**Seminar notes: designing a minibinder against a bacterial cytidyltransferase-like domain**

Our target is a cytidyltransferase-like domain-containing protein from Bacteria, and the sequence we work with may be one domain of it. Enzymes of this family typically transfer nucleotides.

The target sequence is: MIVYTVGTFDLLHVGHLALLNHCKSLGDVLAVGVASDEVVNLYKPNVPVVPLEQRVEMLQALSCVDIVRPYHELEYVSGCIAVDVDIFVIGEDWGTQAHNLDVDAYLREMGKEIAQVRYNPRTSSTRIKQMVLAQSQAHRKPELMVS

The site combines two characters. Helical residues V77, S78, I81 and A82, then A98, L101, A105 and M110, offer mostly small or nonpolar surface, with Y106 among them. Around them sit charges: R69 on a strand, E73 and E75 in a loop beside Y76, and D102 and E109 on a helix. A binder here has to satisfy both.

The binder is an 80-residue minibinder, and it starts as: SGKALRRMARDLYEAIEEFRRTGSEKALREFIRKYGLTEEDYRQLLSIARLSDLTPEQAVRAFMFYFKMYHPKLYEALAQ

The predicted pose of the binder on its target:
Amino acid sequence: MIVYTVGTFDLLHVGHLALLNHCKSLGDVLAVGVASDEVVNLYKPNVPVVPLEQRVEMLQALSCVDIVRPYHELEYVSGCIAVDVDIFVIGEDWGTQAHNLDVDAYLREMGKEIAQVRYNPRTSSTRIKQMVLAQSQAHRKPELMVS
Amino acid sequence: SGKALRRMARDLYEAIEEFRRTGSEKALREFIRKYGLTEEDYRQLLSIARLSDLTPEQAVRAFMFYFKMYHPKLYEALAQ
């Protein structure tokens, strides 16, 4: 049973680990597709903080992750074919975008499973970035507010 | 099913093998032109052909599925 999931995996944190351990528990092999910066920029205004090569290296170090493949186009069918997927795992925000509909159609045609994971991590890459920004602004604001 | 679809898949297989062997995009361009496909279709083909973790057979499967989804009328015509 080959499980495949995709994401940015920027600023790897315990929320990512919980998701990836859950994905691994669904099968024997966990493959992870890692979005390049250009793919992320198609649907998010922010560039990932960690370079793609380093995001890949971090994921390869996790014991629950067996295969890591970067992807450079916003489509999932090629990755599902490359890993010979049995279970494709999607997040809460699975929607009606063309790339989601295409992979759904592919998996249904091949008789393969889509599993949706619902999780609210206590932290996220966005929250980490926001905390760093708030700390940086707090140091600047006291200096600017001298009276 | 259709003999024309199998010929298209064979032509695509050969174009991808030639591209990977030579680095020249000529065979991919000729394939796109032969089947009356668009620049968007060419961009998709090139991106798939460059995926080194796909065998040529897997790359053909990926592009033929894209073709079915984005050119369903032409796909159906070739399937008859």

In the starting model, helix 3 and the loop after it bring R43 to E73 and D53 to R69, both as salt bridges. From helix 4, F65 packs against V77, A105 and Y106, K68 pairs with E109, and Y70 hydrogen-bonds to D102. Everything here, poses and outcomes alike, is computed and not measured, so read each effect on binding as a forecast. Each trial mutates the parent sequence, our best design so far, and a mutant replaces the parent only if it is predicted to do better.

Trial 1. We begin on helix 4 with R61Q. The mutation is predicted to destabilize the complex, and the parent sequence stays. R61 packs on the target's I81. Q61 still does, and even adds a hydrogen bond to Y106, so the contacts don't explain the result. One possibility is that losing a positive charge hurts near a site rich in acidic residues.

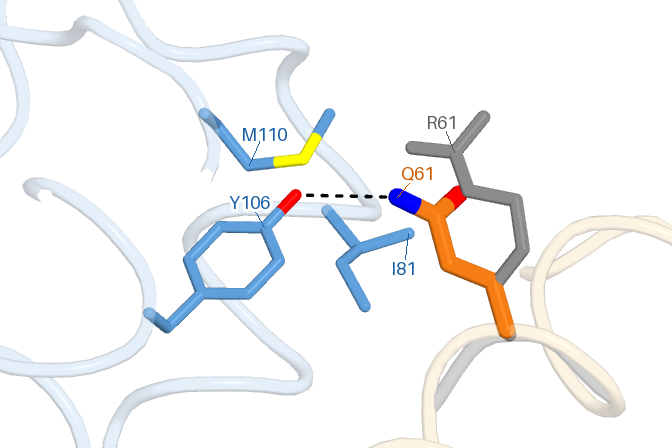
Close-up of R61Q near target residues I81, Y106 and M110, with the old side chain in gray, the new one in orange and the target in blue. The close-ups each come from a single predicted structure, whose polar contacts are dashed; the text goes by what most predictions agree on, which may be fewer bonds.

Trial 2. Four mutations come together: I48G on helix 3, L51Q and D53F in the loop, and A62V on helix 4. The set is predicted to stabilize the complex and becomes the new parent. F53 gives up the salt bridge with R69 and packs on R69 and A82 instead. V62 now packs on S78 and I81, which A62 only grazed, while G48 and Q51 make little contact. Elsewhere, the binder's Y66 gains a hydrogen bond to E75 and packing on E75 and V77, and M69 loses its packing on A105. The larger valine may help fill the nonpolar surface, but the trial cannot divide the credit.

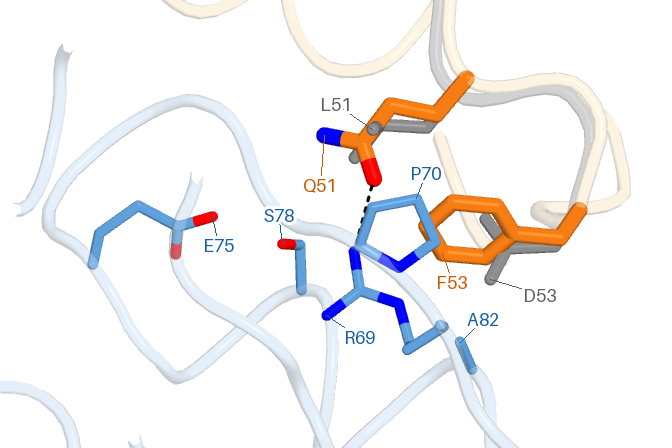
Close-up of D53F and L51Q near target residues R69, P70, E75, S78 and A82.

Trial 3. Next is Y70M on helix 4. It is predicted to destabilize the complex strongly, so the parent sequence is kept. Y70 packs on D102 and hydrogen-bonds to it. The mutant's pose is too uncertain to read new contacts from, but methionine, though nonpolar and fairly large, has no hydroxyl with which to replace that hydrogen bond.

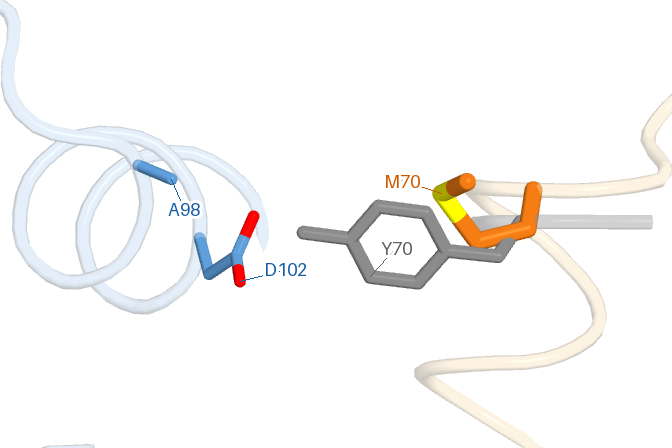
Close-up of Y70M near target residues A98 and D102.

Trial 4. In the loop, we try F53H. Affinity is expected to fall sharply, and the parent remains. F53 packs on R69 and A82; for H53 the model gives no dependable placement. Histidine offers neither the nonpolar bulk of phenylalanine nor the negative charge with which the original aspartate paired with R69, which may be why it suits this spot poorly.

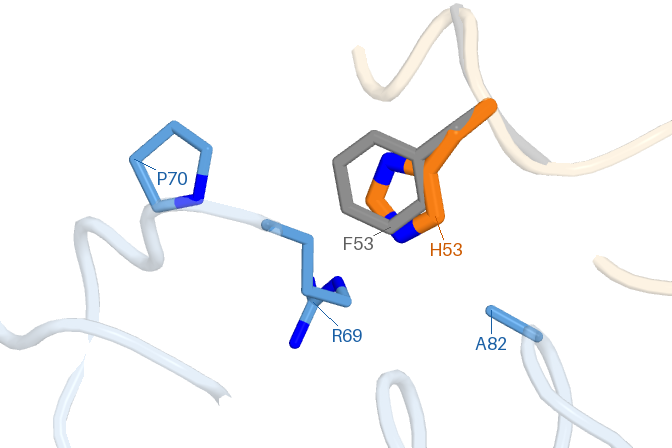
Close-up of F53H, laid onto the earlier design's pose, near target residues R69, P70 and A82.

Trial 5. Now S47A on helix 3 joins V62L, F65Y and Y66N on helix 4. Together they are predicted to destabilize the complex by a wide margin, and none is carried forward. In the parent, S47 hydrogen-bonds to E73, V62 packs on S78 and I81, F65 packs on V77, D102, A105 and Y106, and Y66 holds E75 while packing on V77 and D102. The mutant has no reliable pose, so its own contacts are unknown. Losing the aromatic ring at 66 is one plausible cost, but the four changes cannot be separated.

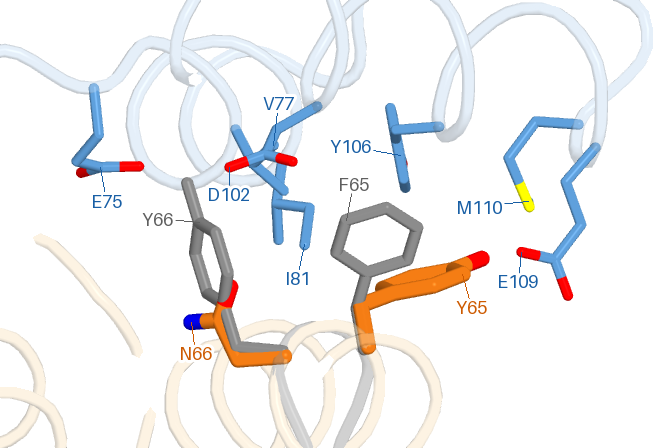
Close-up of F65Y and Y66N, laid onto the earlier design's pose, near target residues E75, V77, I81, D102, Y106, E109 and M110.

Trial 6. We stay on helix 4 for M69R. This mutation is expected to enhance affinity, and R69 enters the parent sequence. The old methionine only brushes D102 and A105. The binder's new arginine packs on both and forms a salt bridge with D102, so opposite charges meeting at this acidic position probably account for the gain.

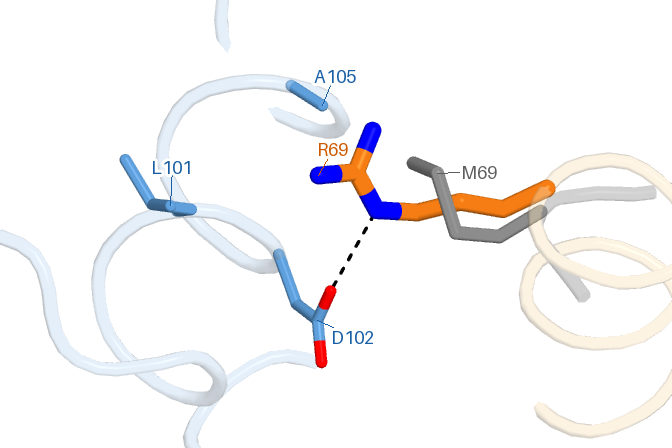
Close-up of M69R near target residues L101, D102 and A105.

Trial 7. Another set of four: F53D in the loop, with V62L, Y66R and K68R on helix 4. The combination is predicted to destabilize the complex strongly, and the parent is unchanged. D53 exchanges packing on the target's R69 and A82 for a salt bridge with R69. L62 keeps S78 and I81 and adds V77, and R68 keeps the salt bridge with E109. R66 pairs with E75 but loses tyrosine's packing on E75, V77 and D102, and R61 no longer packs on I81. The lost aromatic surface at 66 may contribute, though this trial cannot isolate it.

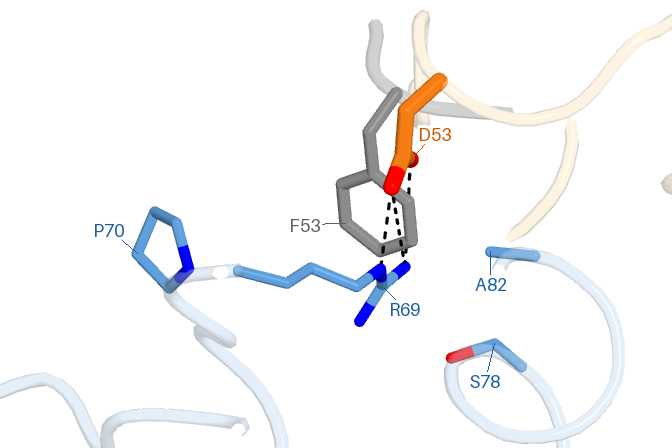
Close-up of F53D near target residues R69, P70, S78 and A82.

Trial 8. Y66K tests position 66 alone. Affinity is expected to drop, and tyrosine stays in the parent. Y66 hydrogen-bonds to E75 and packs on E75, V77 and D102. K66 keeps only E75, now through a salt bridge. The inference is that a well-matched charge does not repay the loss of a broad aromatic side chain.

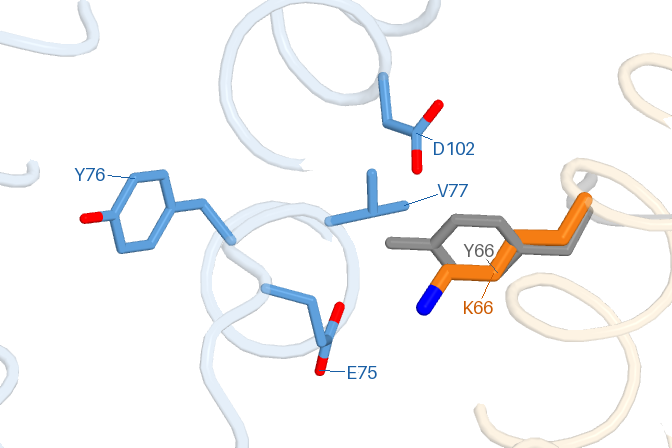
Close-up of Y66K near target residues E75, Y76, V77 and D102.

Trial 9. F53D and T55S in the loop are combined with V62A and Y70K on helix 4. The set is predicted to destabilize the complex, so the parent holds. D53 again pairs with the target's R69, and Q51 gains hydrogen bonds to R69 and S78. T55 has no lasting contact before or after. A62 keeps S78 but loses I81, K70 loses D102 altogether, and Y66 lets go of E75. The smaller or less aromatic side chains on helix 4 may outweigh the new polar contacts, but the contributions remain mixed.

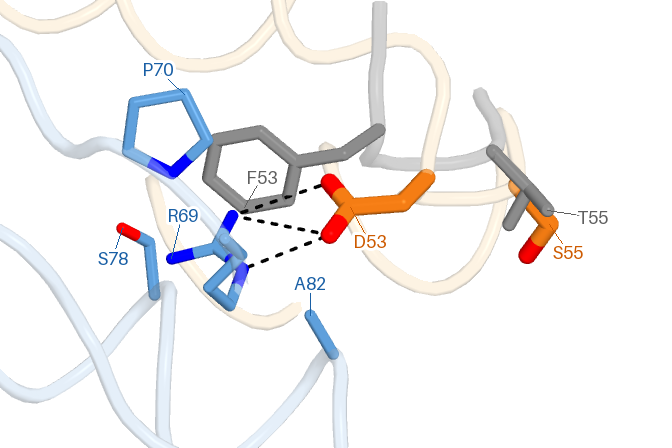
Close-up of F53D and T55S near target residues R69, P70, S78 and A82.

Trial 10. Position 62 on helix 4 now receives a much larger residue, V62W. The complex is predicted to be strongly destabilized, and valine is retained. W62 actually touches more of the target, packing on E75, V77, S78 and I81 and hydrogen-bonding to E75. Yet Y66 loses its contacts with E75 and V77. Tryptophan is probably too bulky here, taking over ground that Y66 already uses.

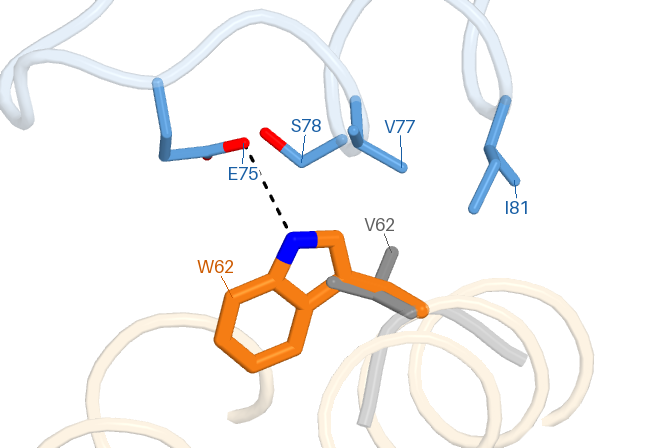
Close-up of V62W near target residues E75, V77, S78 and I81.

Trial 11. F65Q, also on helix 4, replaces a nonpolar ring with a polar chain. It is expected to reduce affinity greatly, and the parent stays as it is. F65 packs on V77, D102, A105 and Y106. No trustworthy pose emerges for Q65, but glutamine is a poor substitute for an aromatic ring against a largely nonpolar surface.

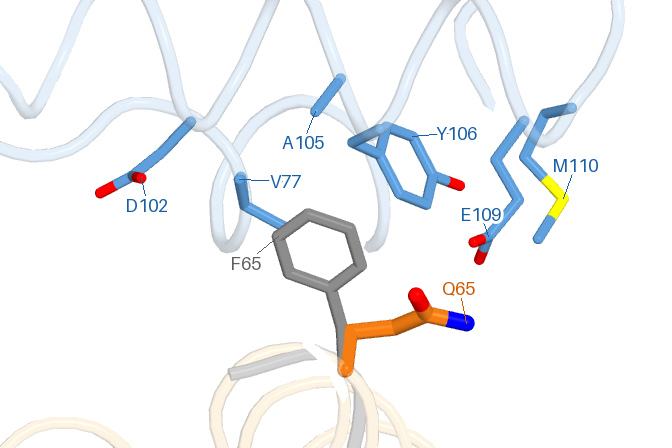
Close-up of F65Q, laid onto the earlier design's pose, near target residues V77, D102, A105, Y106, E109 and M110.

Trial 12. On helix 3, S47Y puts a large side chain where a small one was. The mutation is predicted to destabilize the complex markedly, so S47 remains. Y47 keeps the packing on E73, adds packing and a hydrogen bond at E75, and K68 now packs on E109. In the same model, however, Y66 loses E75 and V77. As with W62, size may be the trouble, with the newcomer displacing a tyrosine already in use.

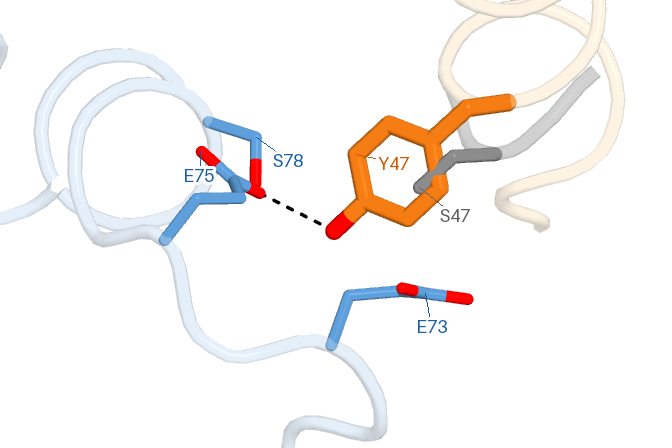
Close-up of S47Y near target residues E73, E75 and S78.

Trial 13. S47D on helix 3 comes with R61K, Y66T and Y70R on helix 4. A large loss of affinity is expected, and the parent sequence is untouched. The parent's side chains pack on E73 from S47, on I81 from R61, on E75, V77 and D102 from Y66, and on D102 from Y70. The mutant's placement is unresolved. An aspartate near E73 would set like charges together, one possible problem among four that cannot be told apart.

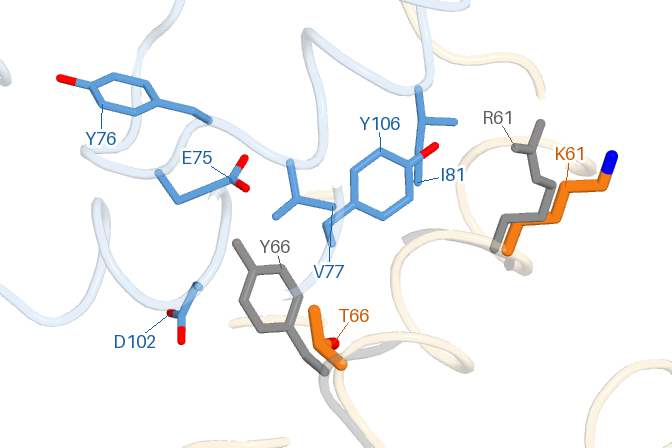
Close-up of Y66T and R61K, laid onto the earlier design's pose, near target residues E75, Y76, V77, I81, D102 and Y106.

Trial 14. The loop changes F53L and L54F are joined by Q58R and V62A on helix 4. The set is predicted to destabilize the complex strongly, and nothing is carried forward. The binder docks differently in this model: L53 packs on I67, F54 on I2 and V83, and R58 forms salt bridges with D84 and D86, while A62 has only slight contact with I81 and D84. R58's attraction to those aspartates may favor the new pose, but no single mutation can be blamed.

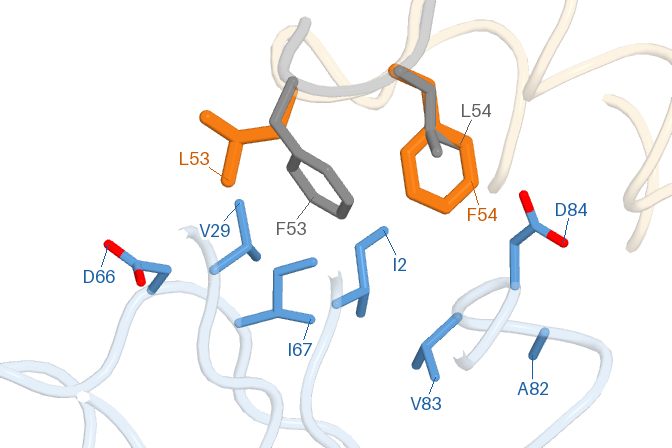
Close-up of F53L and L54F, with the old binder laid onto the new pose, near target residues I2, V29, D66, I67, A82, V83 and D84.

Trial 15. F53D now stands alone in the loop. It is predicted to stabilize the complex, and D53 returns to the parent sequence. The phenylalanine's packing on the target's R69 and A82 gives way to a salt bridge with R69. Q51 gains hydrogen bonds to R69 and S78, and Q58 gains one to the backbone of I81, while L54 loses S78. Pairing a negative charge with R69 is the likely benefit. It also suggests that the losses in trials 7 and 9 come from their other mutations.

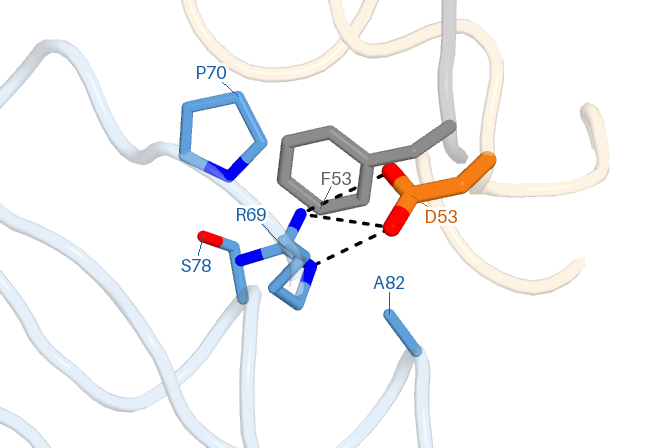
Close-up of F53D near target residues R69, P70, S78 and A82.

Trial 16. V62A shrinks the side chain at 62 on helix 4. Affinity is expected to fall heavily, and V62 stays. Valine packs on S78 and I81, whereas alanine just grazes I81. F65 also loses D102, and Y66 loses E75. Alanine is probably too small to fill the space.

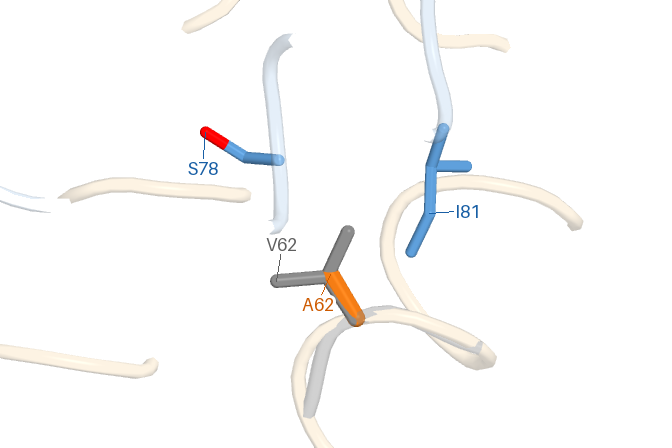
Close-up of V62A near target residues S78 and I81.

Trial 17. Y70K repeats, on its own, a helix 4 change from trial 9. It is predicted to destabilize the complex strongly, so Y70 is kept. The tyrosine's packing and hydrogen bond at D102 vanish, K70 finds no stable partner, the pose shifts, and Y66 loses E75. Opposite charge alone apparently cannot stand in for the aromatic side chain.

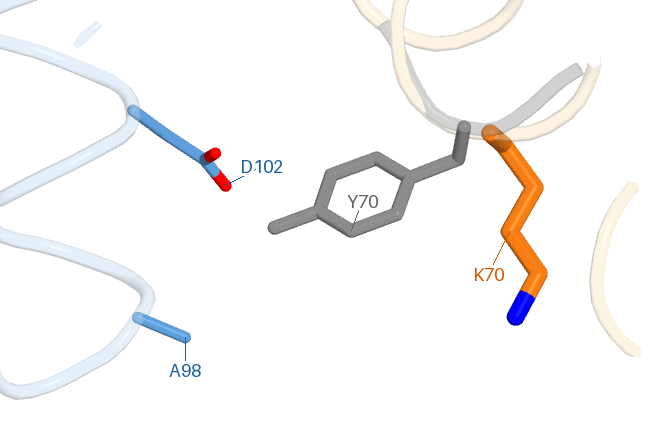
Close-up of Y70K near target residues A98 and D102.

Trial 18. Last comes Q51V in the loop. It is predicted to leave affinity essentially unchanged, and the parent keeps Q51. The glutamine hydrogen-bonds to R69 and S78, while V51 only skims R69. The contacts alone would suggest a loss, so these hydrogen bonds may add little here.

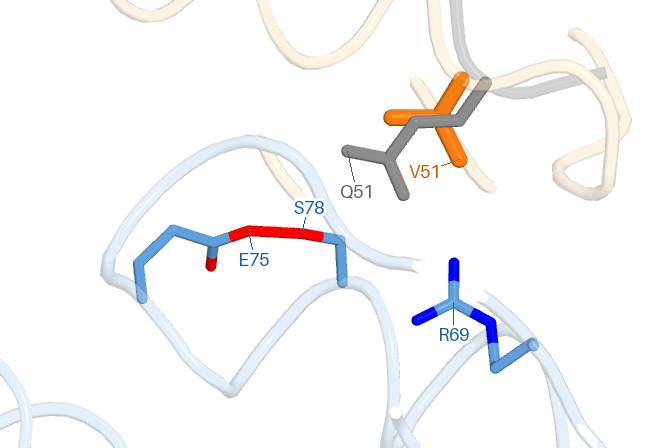
Close-up of Q51V near target residues R69, E75 and S78.

The best design is therefore the parent set in trial 15. It differs from the start by I48G, L51Q, A62V and M69R, with D53 restored, and it is predicted to bind far better than the starting design.

The final sequence is: SGKALRRMARDLYEAIEEFRRTGSEKALREFIRKYGLTEEDYRQLLSGARQSDLTPEQAVRVFMFYFKRYHPKLYEALAQ

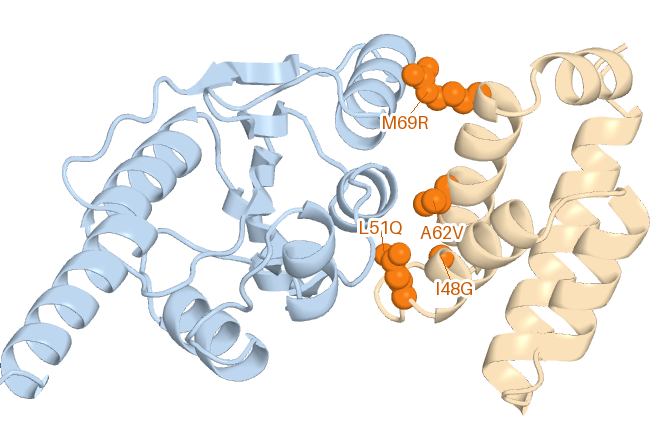
The whole final complex, with the target in pale blue, the binder in pale orange and the side chains that differ from the start as orange spheres.

What does this target want from a binder? The predictions favor a helix 4 that presents aromatic side chains to the ground between V77 and Y106. Keep phenylalanine at 65, since glutamine costs dearly. Keep tyrosine at 66 and 70, where each combines packing with a hydrogen bond to an acid, E75 or D102; lysine is predicted to weaken either position, and methionine fails at 70. Position 62 wants a mid-sized nonpolar residue: valine suits S78 and I81, alanine is too small and tryptophan too large, while leucine was seen only in losing combinations.

Charge helps where it meets its opposite without costing an aromatic contact. Arginine at 69 answers D102, and aspartate at 53 answers the target's R69, where histidine does poorly. Arginine is favored over glutamine at 61, though the contacts don't show why.

On helix 3, keep 47 small, because tyrosine there is predicted to be costly; alanine and aspartate were tried only within groups. Position 51 looks tolerant, at least between glutamine and valine. The separate effects of I48G and L51Q, and of changes at 54, 58 and 68, remain open. Above all, avoid judging a mutation by its own new contacts: W62 and Y47 both gain some, yet Y66 loses its hold and the predicted affinity falls.